# Tuning a nanobody against a bacterial PUA-like domain protein

The target was a bacterial rRNA small subunit methyltransferase F RNA-binding PUA-like domain-containing protein.

Target sequence, possibly a single domain: MIKEKALVTLKKDIQIEYPFSDDLPMIFLGEISNMPEHGIFIGRSGRSYFGYHIDNFRELKEEEI

Starting nanobody, numbered sequentially along the chain: EVQLVESGGGLVQAGGSLRLSCAASGFTSGPLSTDWYRQAPGKQRVVVASIFINGITLYSNSVKGRFTISRDNAKNTVYLQMNSLKPEDTAVYYCAAVYLPDGSGLAQQYWGQGTQVTVSS

Backbone model:
């Protein structure tokens, strides 16, 4: 379960290239109210990304940095 | 009017230390993230250190162990402590910060003007 304002990146088994791939890691802002399990994310550049499935992401911990 | 202002750059001998400051003004909340970038002559701008709203810090391999990013929320200021400086650290250092301006959902990135760091051998 990912907390609001958590720092996130893609789960390691995901090989898909997304529009945000060069803008990771991102800040998770929360679930979209009318799209369960889909989130709003802010990339490193400050760009907003929305509508991506939250389950594709994992929290980034300091040891992985 | 929102602003990021870097300070603390200068000329220093190899092995020396400098502390850069990035002071924010005009914002109503803290940033989602603050990054220090540097740009050496003839090179592209690269990130060297980041601090995120959740407190996580990231460093490039070239500065890890020598540079420390920190934040003083009471002063709306992010610092970069640079120790064991080398001539290859010579660059213009920029701070950049990402803010969520209100409930409208669009974050924005802001940049400071840069501060020169010169490390002599």
């Amino acid at each position: 379960m990912i907390k609001e304002k958590a720092l996130v990146t893609l789960k390691k088994d995901i090989q898909i290239e997304y529009p945000f791939s060069d803008d990771l890691p991102m800040i998770f802002l929360g679930e979209i109210s009318n799209m369960p399990e889909h989130g709003i994310f802010i990339g490193r550049s400050g760009r907003s990304y929305f509508g991506y499935h939250i389950d594709n992401f994992r929290e980034l911990k300091e040891e992985e940095i | 009017e929102v602003q990021l202002v870097e300070s603390g750059g200068g000329l220093v001998q190899a092995g020396g230390s400098l502390r850069l400051s990035c002071a924010a003004s005009g914002f109503t909340s803290g940033p989602l993230s603050t990054d220090w970038y540097r740009q050496a002559p003839g090179k592209q701008r690269v990130v060297v250190a980041s601090i995120f709203i959740n407190g996580i810090t990231l460093y490039s391999n070239s500065v890890k162990g020598r540079f420390t990013i920190s934040r003083d929320n009471a002063k709306n200021t992010v610092y970069l402590q640079m120790n064991s400086l080398k001539p290859e650290d010579t660059a213009v250092y920029y701070c950049a910060a990402v803010y969520l301006p209100d409930g409208s959902g669009l974050a924005q990135q802001y940049w400071g003007q840069g501060t020169q760091v010169t490390v002599s051998s």

All structures and outcomes here came from computational prediction and scoring, and none was confirmed by experiment.

## The CDR2 and CDR3 edges

The first candidate, Asn54Lys/Leu106Phe, changed two loosely engaged binder residues: Asn54 grazed target Lys5 and Leu7, and Leu106 just reached target Ser48. The pair was predicted to be beneficial, and this became the working design. Lys54 hydrogen-bonded to the backbone of target Glu4 and lay against Lys5, while Phe106 met target Phe50. Longer reach and aromatic packing were both plausible gains, but this comparison could not separate them.

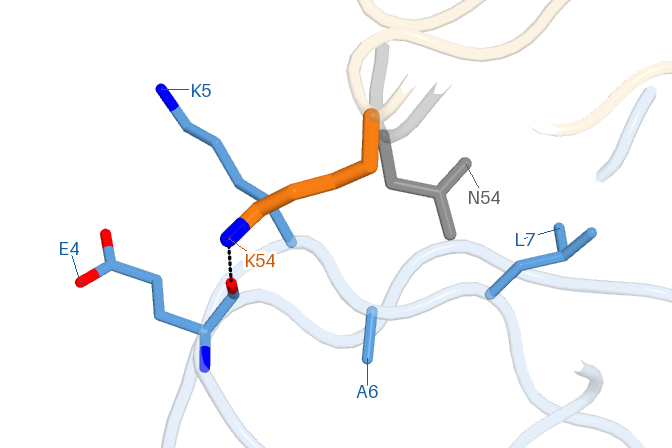
Asn54Lys beside target Glu4, Lys5 and Leu7, with the old side chain gray, the new one orange and target residues blue. Here and below, any dashes link polar atoms that lie close in one sampled model; a bond that most other predictions lack is treated as absent in the text.

## CDR1, CDR2 and the hydrophobic strands

Leu32Asn/Phe52Ile replaced a leucine resting on target Ile27 and Ile42 and a ring touching target Leu7, Ile27 and Arg44. This candidate was expected to be a far weaker binder than the working design. No reliable bound arrangement emerged, perhaps because a polar amide and a smaller side chain covered this oily surface poorly.

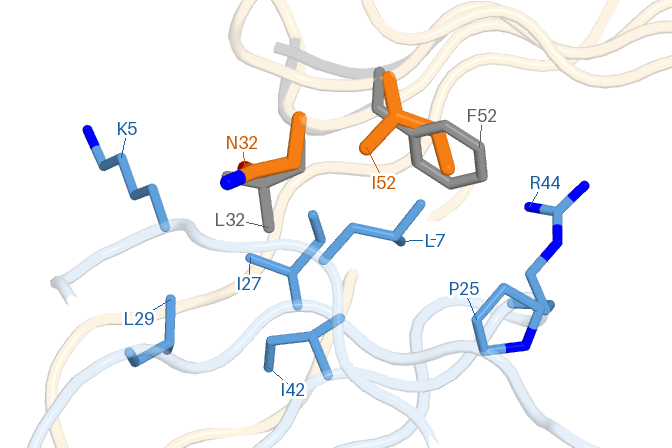
Leu32Asn/Phe52Ile near target Leu7, Ile27, Ile42 and Arg44.

Ile56Leu moved a branch point in the side chain contacting target Leu7. It was computed to be highly unfavorable, leaving the nanobody's placement uncertain. Since these isomers share size and hydrophobicity, shape probably mattered.

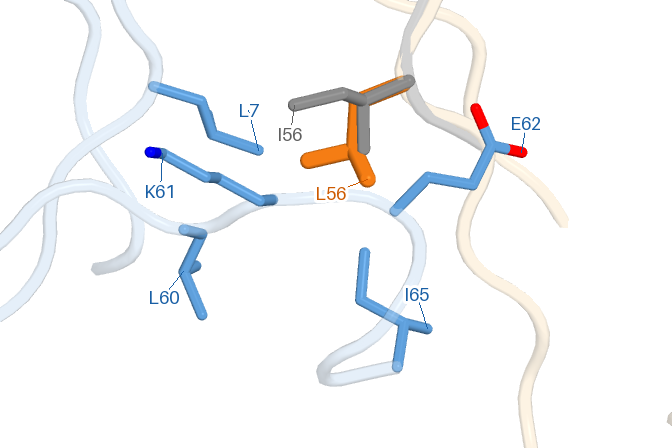
Ile56Leu with target Leu7, Leu60 and Ile65.

In Ile53Tyr/Leu58Ile, the old isoleucine lay against target Lys5 and the old leucine against target Pro25 and Ile65. The candidate was far inferior by the score and gave no trustworthy contacts. Either tyrosine's bulk or the altered branching at 58 could have spoiled the fit.

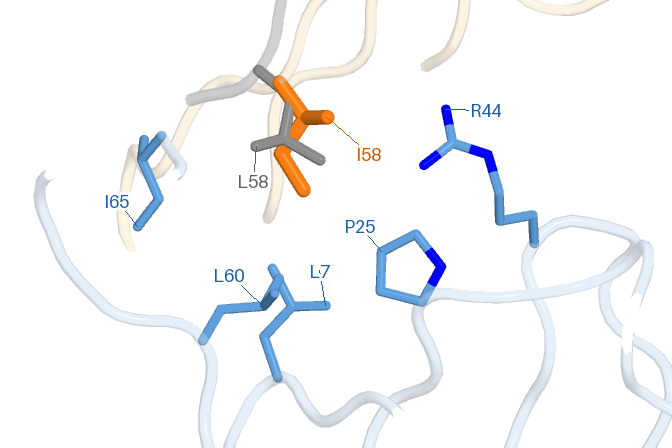
Leu58Ile near target Pro25, Leu60 and Ile65.

Gly30Asp added a charge at a CDR1 position with no consistent target contact. It was predicted to be neutral and was not kept. Asp30 also stayed clear of the target, which probably explained the tolerance. Elsewhere, binder Thr57 lost its hydrogen bond to target Glu62, suggesting that this bond was dispensable.

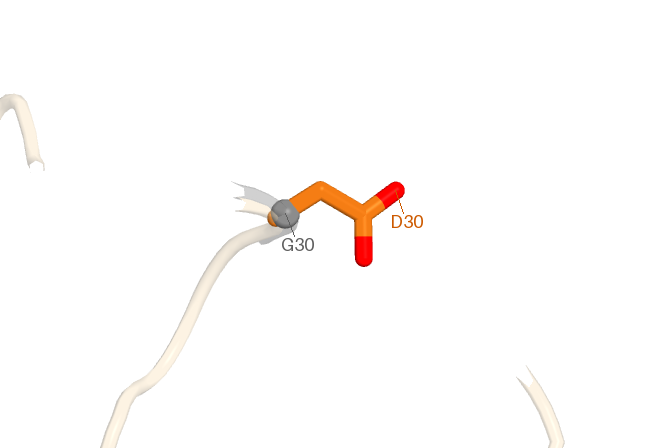
Gly30Asp, with no target residue close enough to draw.

Leu58Gln put an amide in place of the hydrocarbon touching target Pro25 and Ile65. The prediction was strongly deleterious, with no well-defined complex. Those nonpolar partners offered little side-chain hydrogen bonding to repay glutamine for shedding water, a likely reason.

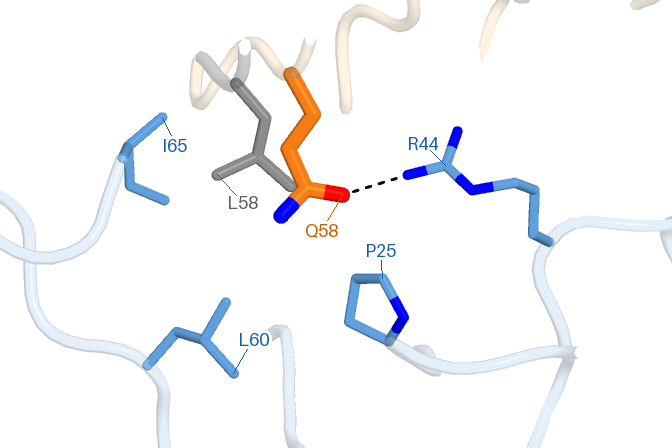
Leu58Gln among target Pro25, Arg44, Leu60 and Ile65.

Leu32Ile/Leu100Trp altered neighboring contacts, those of Leu32 with target Ile27 and Ile42 and of CDR3 Leu100 with target Leu29. A much weaker binder was expected, and its position could not be resolved. Branching nearer the backbone at 32 or a bulky indole at 100 might have disrupted the packing.

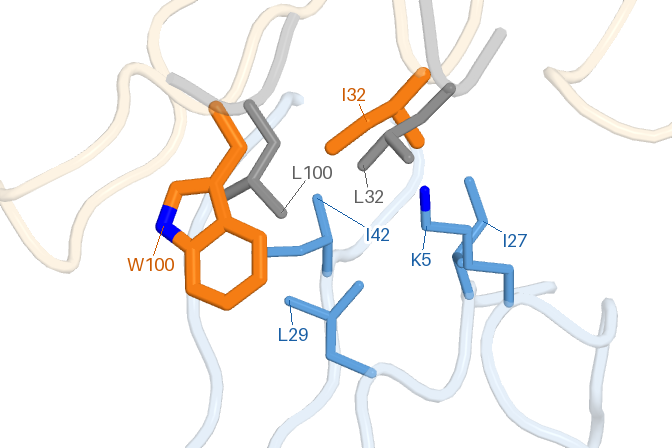
Leu32Ile/Leu100Trp beside target Ile27, Leu29 and Ile42.

## Polar contacts at target Arg44, Ser45 and Glu62

Asp35Leu/Leu58Phe replaced the salt-bridge partner of target Arg44 and enlarged the residue against target Pro25 and Ile65. Together they were computed to be very unfavorable, and no dependable binding mode appeared. Depriving the arginine of its countercharge could have been costly, as could crowding at 58.

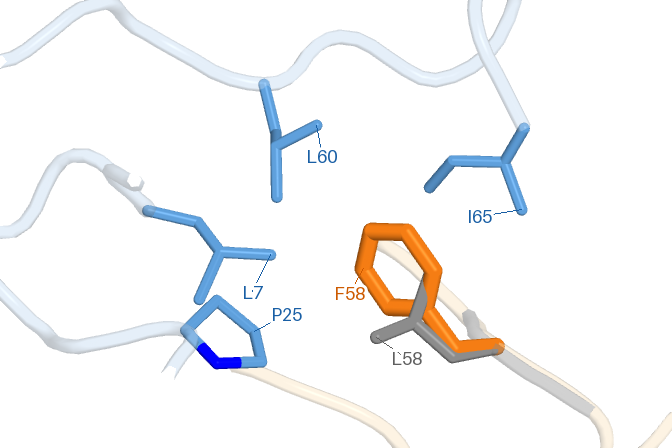
Leu58Phe near target Leu7, Pro25 and Ile65.

Gln109Asp changed a CDR3 residue that leaned on target Ser45. By the score it was far inferior, with no convincing placement. That modest contact hardly explained so large an effect, although aspartate's shorter reach or its charge may have contributed.

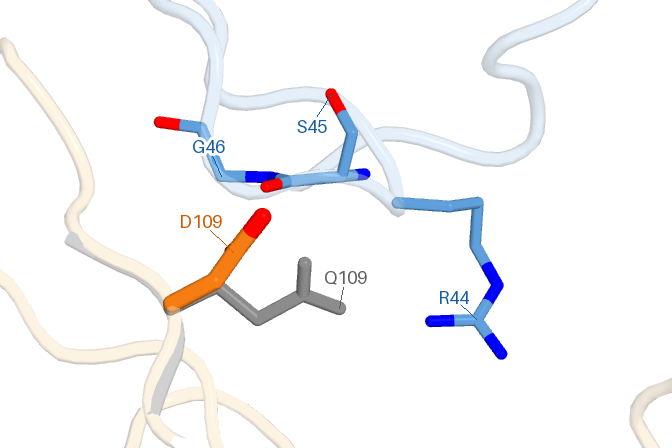
Gln109Asp alongside target Arg44, Ser45 and Gly46.

Thr57Lys/Leu58Phe exchanged the threonine hydrogen-bonded to target Glu62 and, again, the leucine on target Pro25 and Ile65. The combination was predicted to be severely deleterious. Lysine could in principle pair with glutamate, but the model was too uncertain to show it. Phe58 was a suspect shared with Asp35Leu/Leu58Phe, though it was never tried alone.

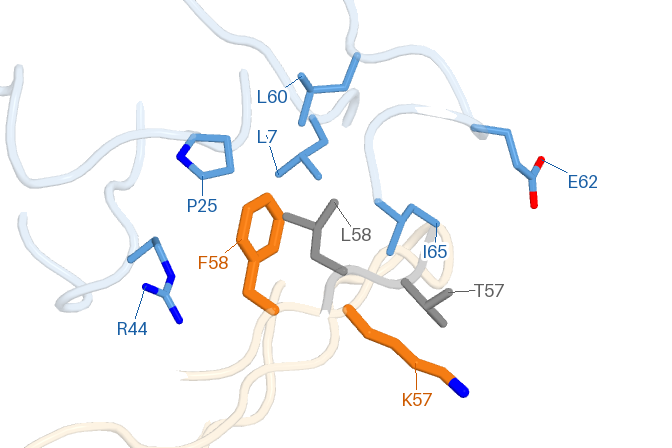
Thr57Lys/Leu58Phe with target Pro25, Glu62 and Ile65.

## The loops across the target's sheet

Lys54Gly/Phe106Pro removed the side chain engaging target Glu4 and Lys5 along with the ring on target Phe50. This candidate was expected to be a far weaker binder and found no clear seat on the target. Beyond the lost contacts, flexible glycine or constrained proline may have reshaped a loop.

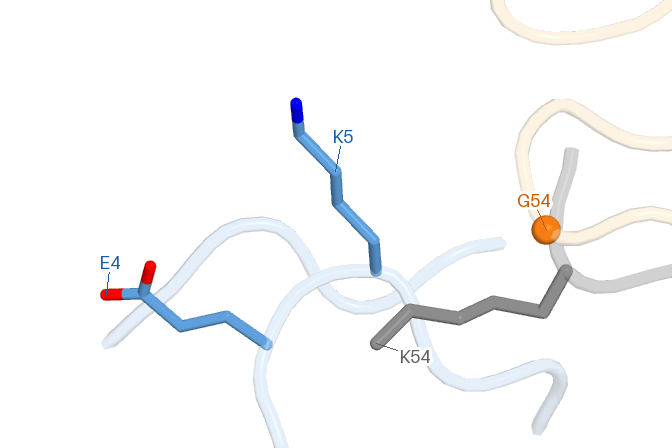
Lys54Gly next to target Glu4 and Lys5.

Ile56Leu/Ala107Lys involved the contact with target Leu7 and a small alanine tucked against target Ile42 and Gly46. It was far inferior by the score, and its contacts could not be assigned. Lysine might have been too large, but Ile56Leu alone had already produced such a drop, so little was learned about 107.

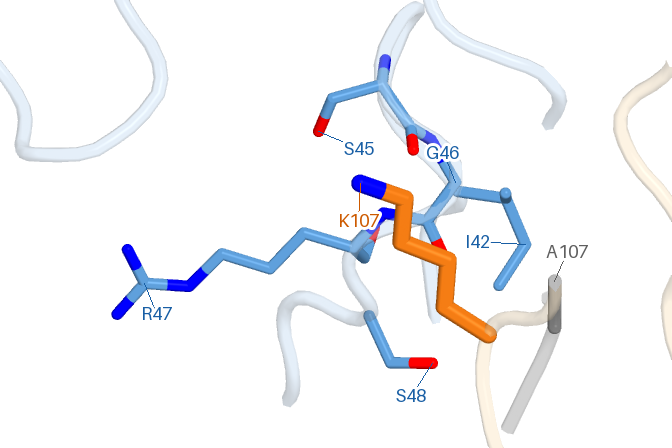
Ala107Lys near target Ile42, Gly46 and Ser48.

Asp35Glu/Phe52Ile lengthened the acid paired with target Arg44 and removed the ring against target Leu7, Ile27 and Arg44. The result was computed to be strongly unfavorable, without a credible complex. Keeping the charge was not enough here: the salt bridge may have needed aspartate's length, or losing Phe52 may have sufficed.

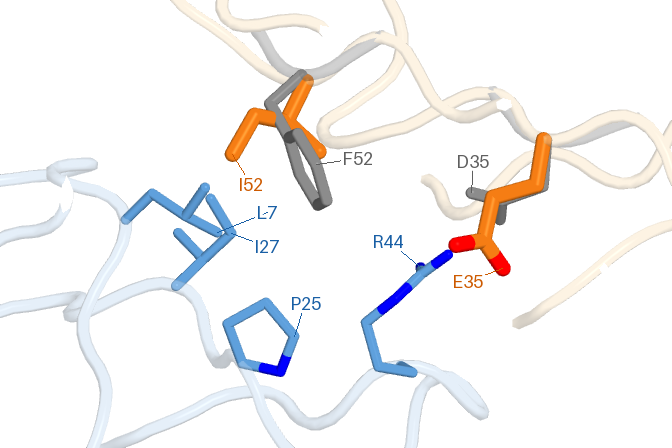
Asp35Glu/Phe52Ile with target Leu7, Ile27 and Arg44.

Ile53Pro/Val98Thr changed residues touching target Lys5 and Gly46, respectively. It was predicted to be highly deleterious, and the bound orientation was unsettled. Proline might have distorted CDR2, or threonine might have pressed a hydroxyl into a spot suited to a methyl group.

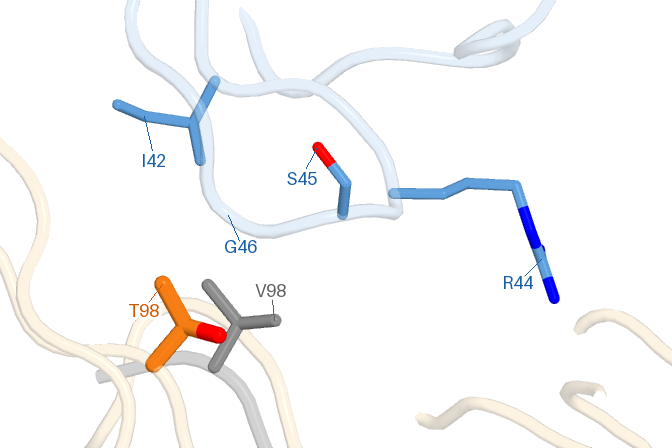
Val98Thr beside target Ile42, Arg44 and Gly46.

Ser50Gly/Val98Gln removed a hydroxyl hydrogen-bonded to target Arg44 and replaced the valine on target Gly46. Here too a much weaker binder was expected, with no reliable geometry. Both candidates at 98 had introduced polarity, consistent with a nonpolar preference, but each carried another change that could have been responsible.

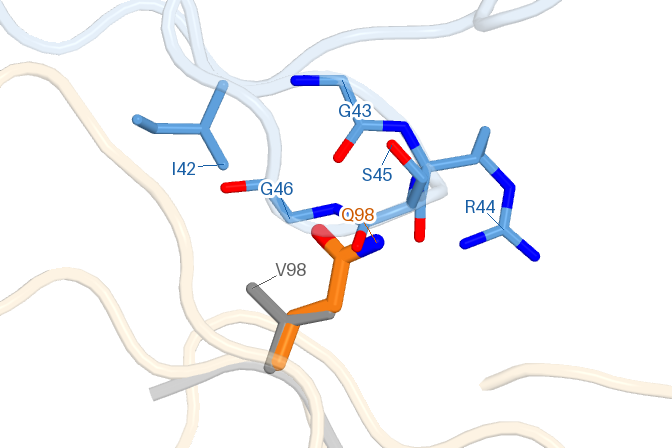
Val98Gln near the target stretch from Ile42 to Gly46.

Leu32Phe enlarged the side chain on target Ile27 and Ile42. It was computed to be very unfavorable, and the nanobody could not be placed with assurance. Alongside the paired asparagine and isoleucine changes, this suggested that the site favored leucine's particular shape beyond simple hydrophobicity.

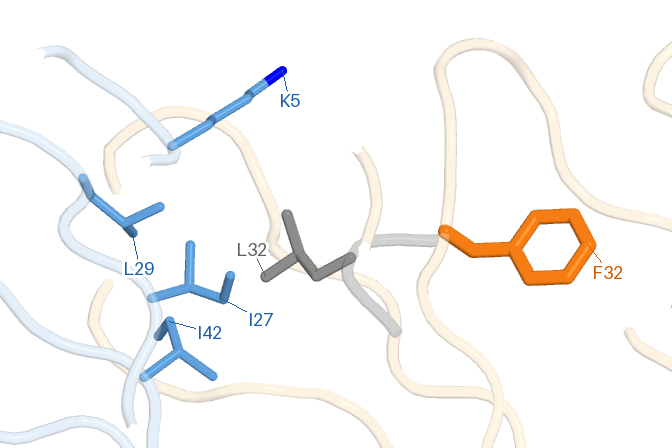
Leu32Phe among target Lys5, Ile27, Leu29 and Ile42.

## CDR3 at target Ser48 and Phe50

Gly105Pro changed a glycine whose backbone hydrogen-bonded to target Ser48. The candidate was superior by the score and became the working design. Pro105 kept that bond and added packing against target Ile40 and Phe50. Binder Leu32 also gained contact with target Lys5, and binder Phe106 with target Ser48. The ring probably filled vacant hydrophobic space and may have steadied the loop.

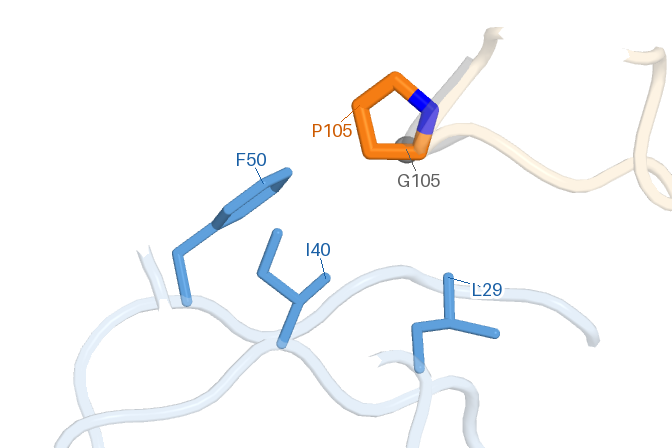
Gly105Pro near target Leu29, Ile40 and Phe50.

Phe106Leu restored the starting residue where the ring now touched target Ser48 and Phe50. The reversal was predicted to be deleterious and was not kept. Leu106 still reached target Phe50 but no longer packed against Ser48, and binder Ala107 lost contact with target Gly46. This isolated a benefit of phenylalanine, at least beside Pro105, probably from its broader surface.

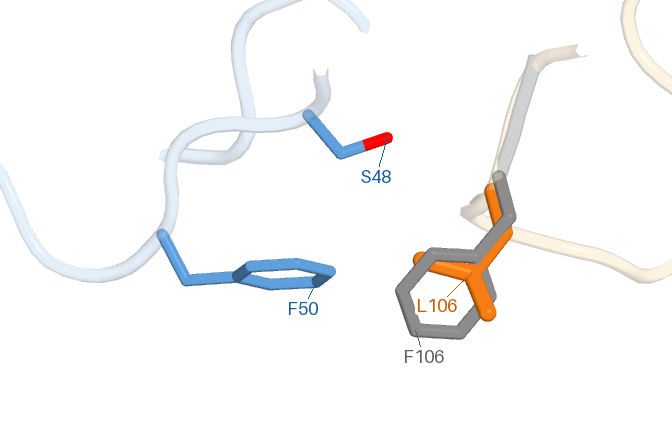
Phe106Leu beside target Ser48 and Phe50.

## The whole interface

The best design carried Asn54Lys/Gly105Pro/Leu106Phe. It was expected to be a far stronger binder than the starting nanobody, although its interface was modelled with only moderate confidence.

Final sequence: EVQLVESGGGLVQAGGSLRLSCAASGFTSGPLSTDWYRQAPGKQRVVVASIFIKGITLYSNSVKGRFTISRDNAKNTVYLQMNSLKPEDTAVYYCAAVYLPDGSPFAQQYWGQGTQVTVSS

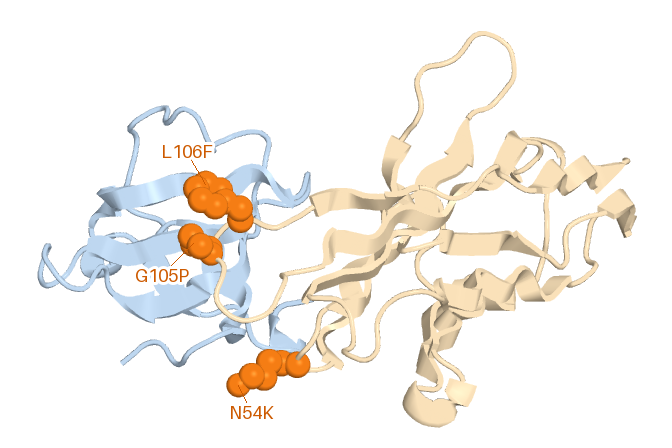
The final complex, with the target pale blue, the binder pale orange and the Asn54Lys/Gly105Pro/Leu106Phe side chains as orange spheres.

The predictions favored closely fitted hydrophobic side chains on the binder: Leu32 on target Ile27 and Ile42, Ile56 on target Leu7, and Leu58 on target Pro25 and Ile65. In CDR3 they favored proline at 105 and phenylalanine at 106 around target Phe50, and glutamine over aspartate at 109. Single changes supported each of these preferences.

Less direct evidence, from paired changes, favored keeping the binder's acidic Asp35, hydroxyl-bearing Ser50 and aromatic Phe52 around target Arg44, and Lys54 near the backbone of target Glu4. The same held for the binder's nonpolar Ile53, Val98 and Leu100.

The changes to avoid, by these predictions, were added polarity, extra bulk or shifted branching at established hydrophobic contacts, even when the swap looked conservative. The predicted gains came where the binder had offered little side-chain contact and the target lay within reach.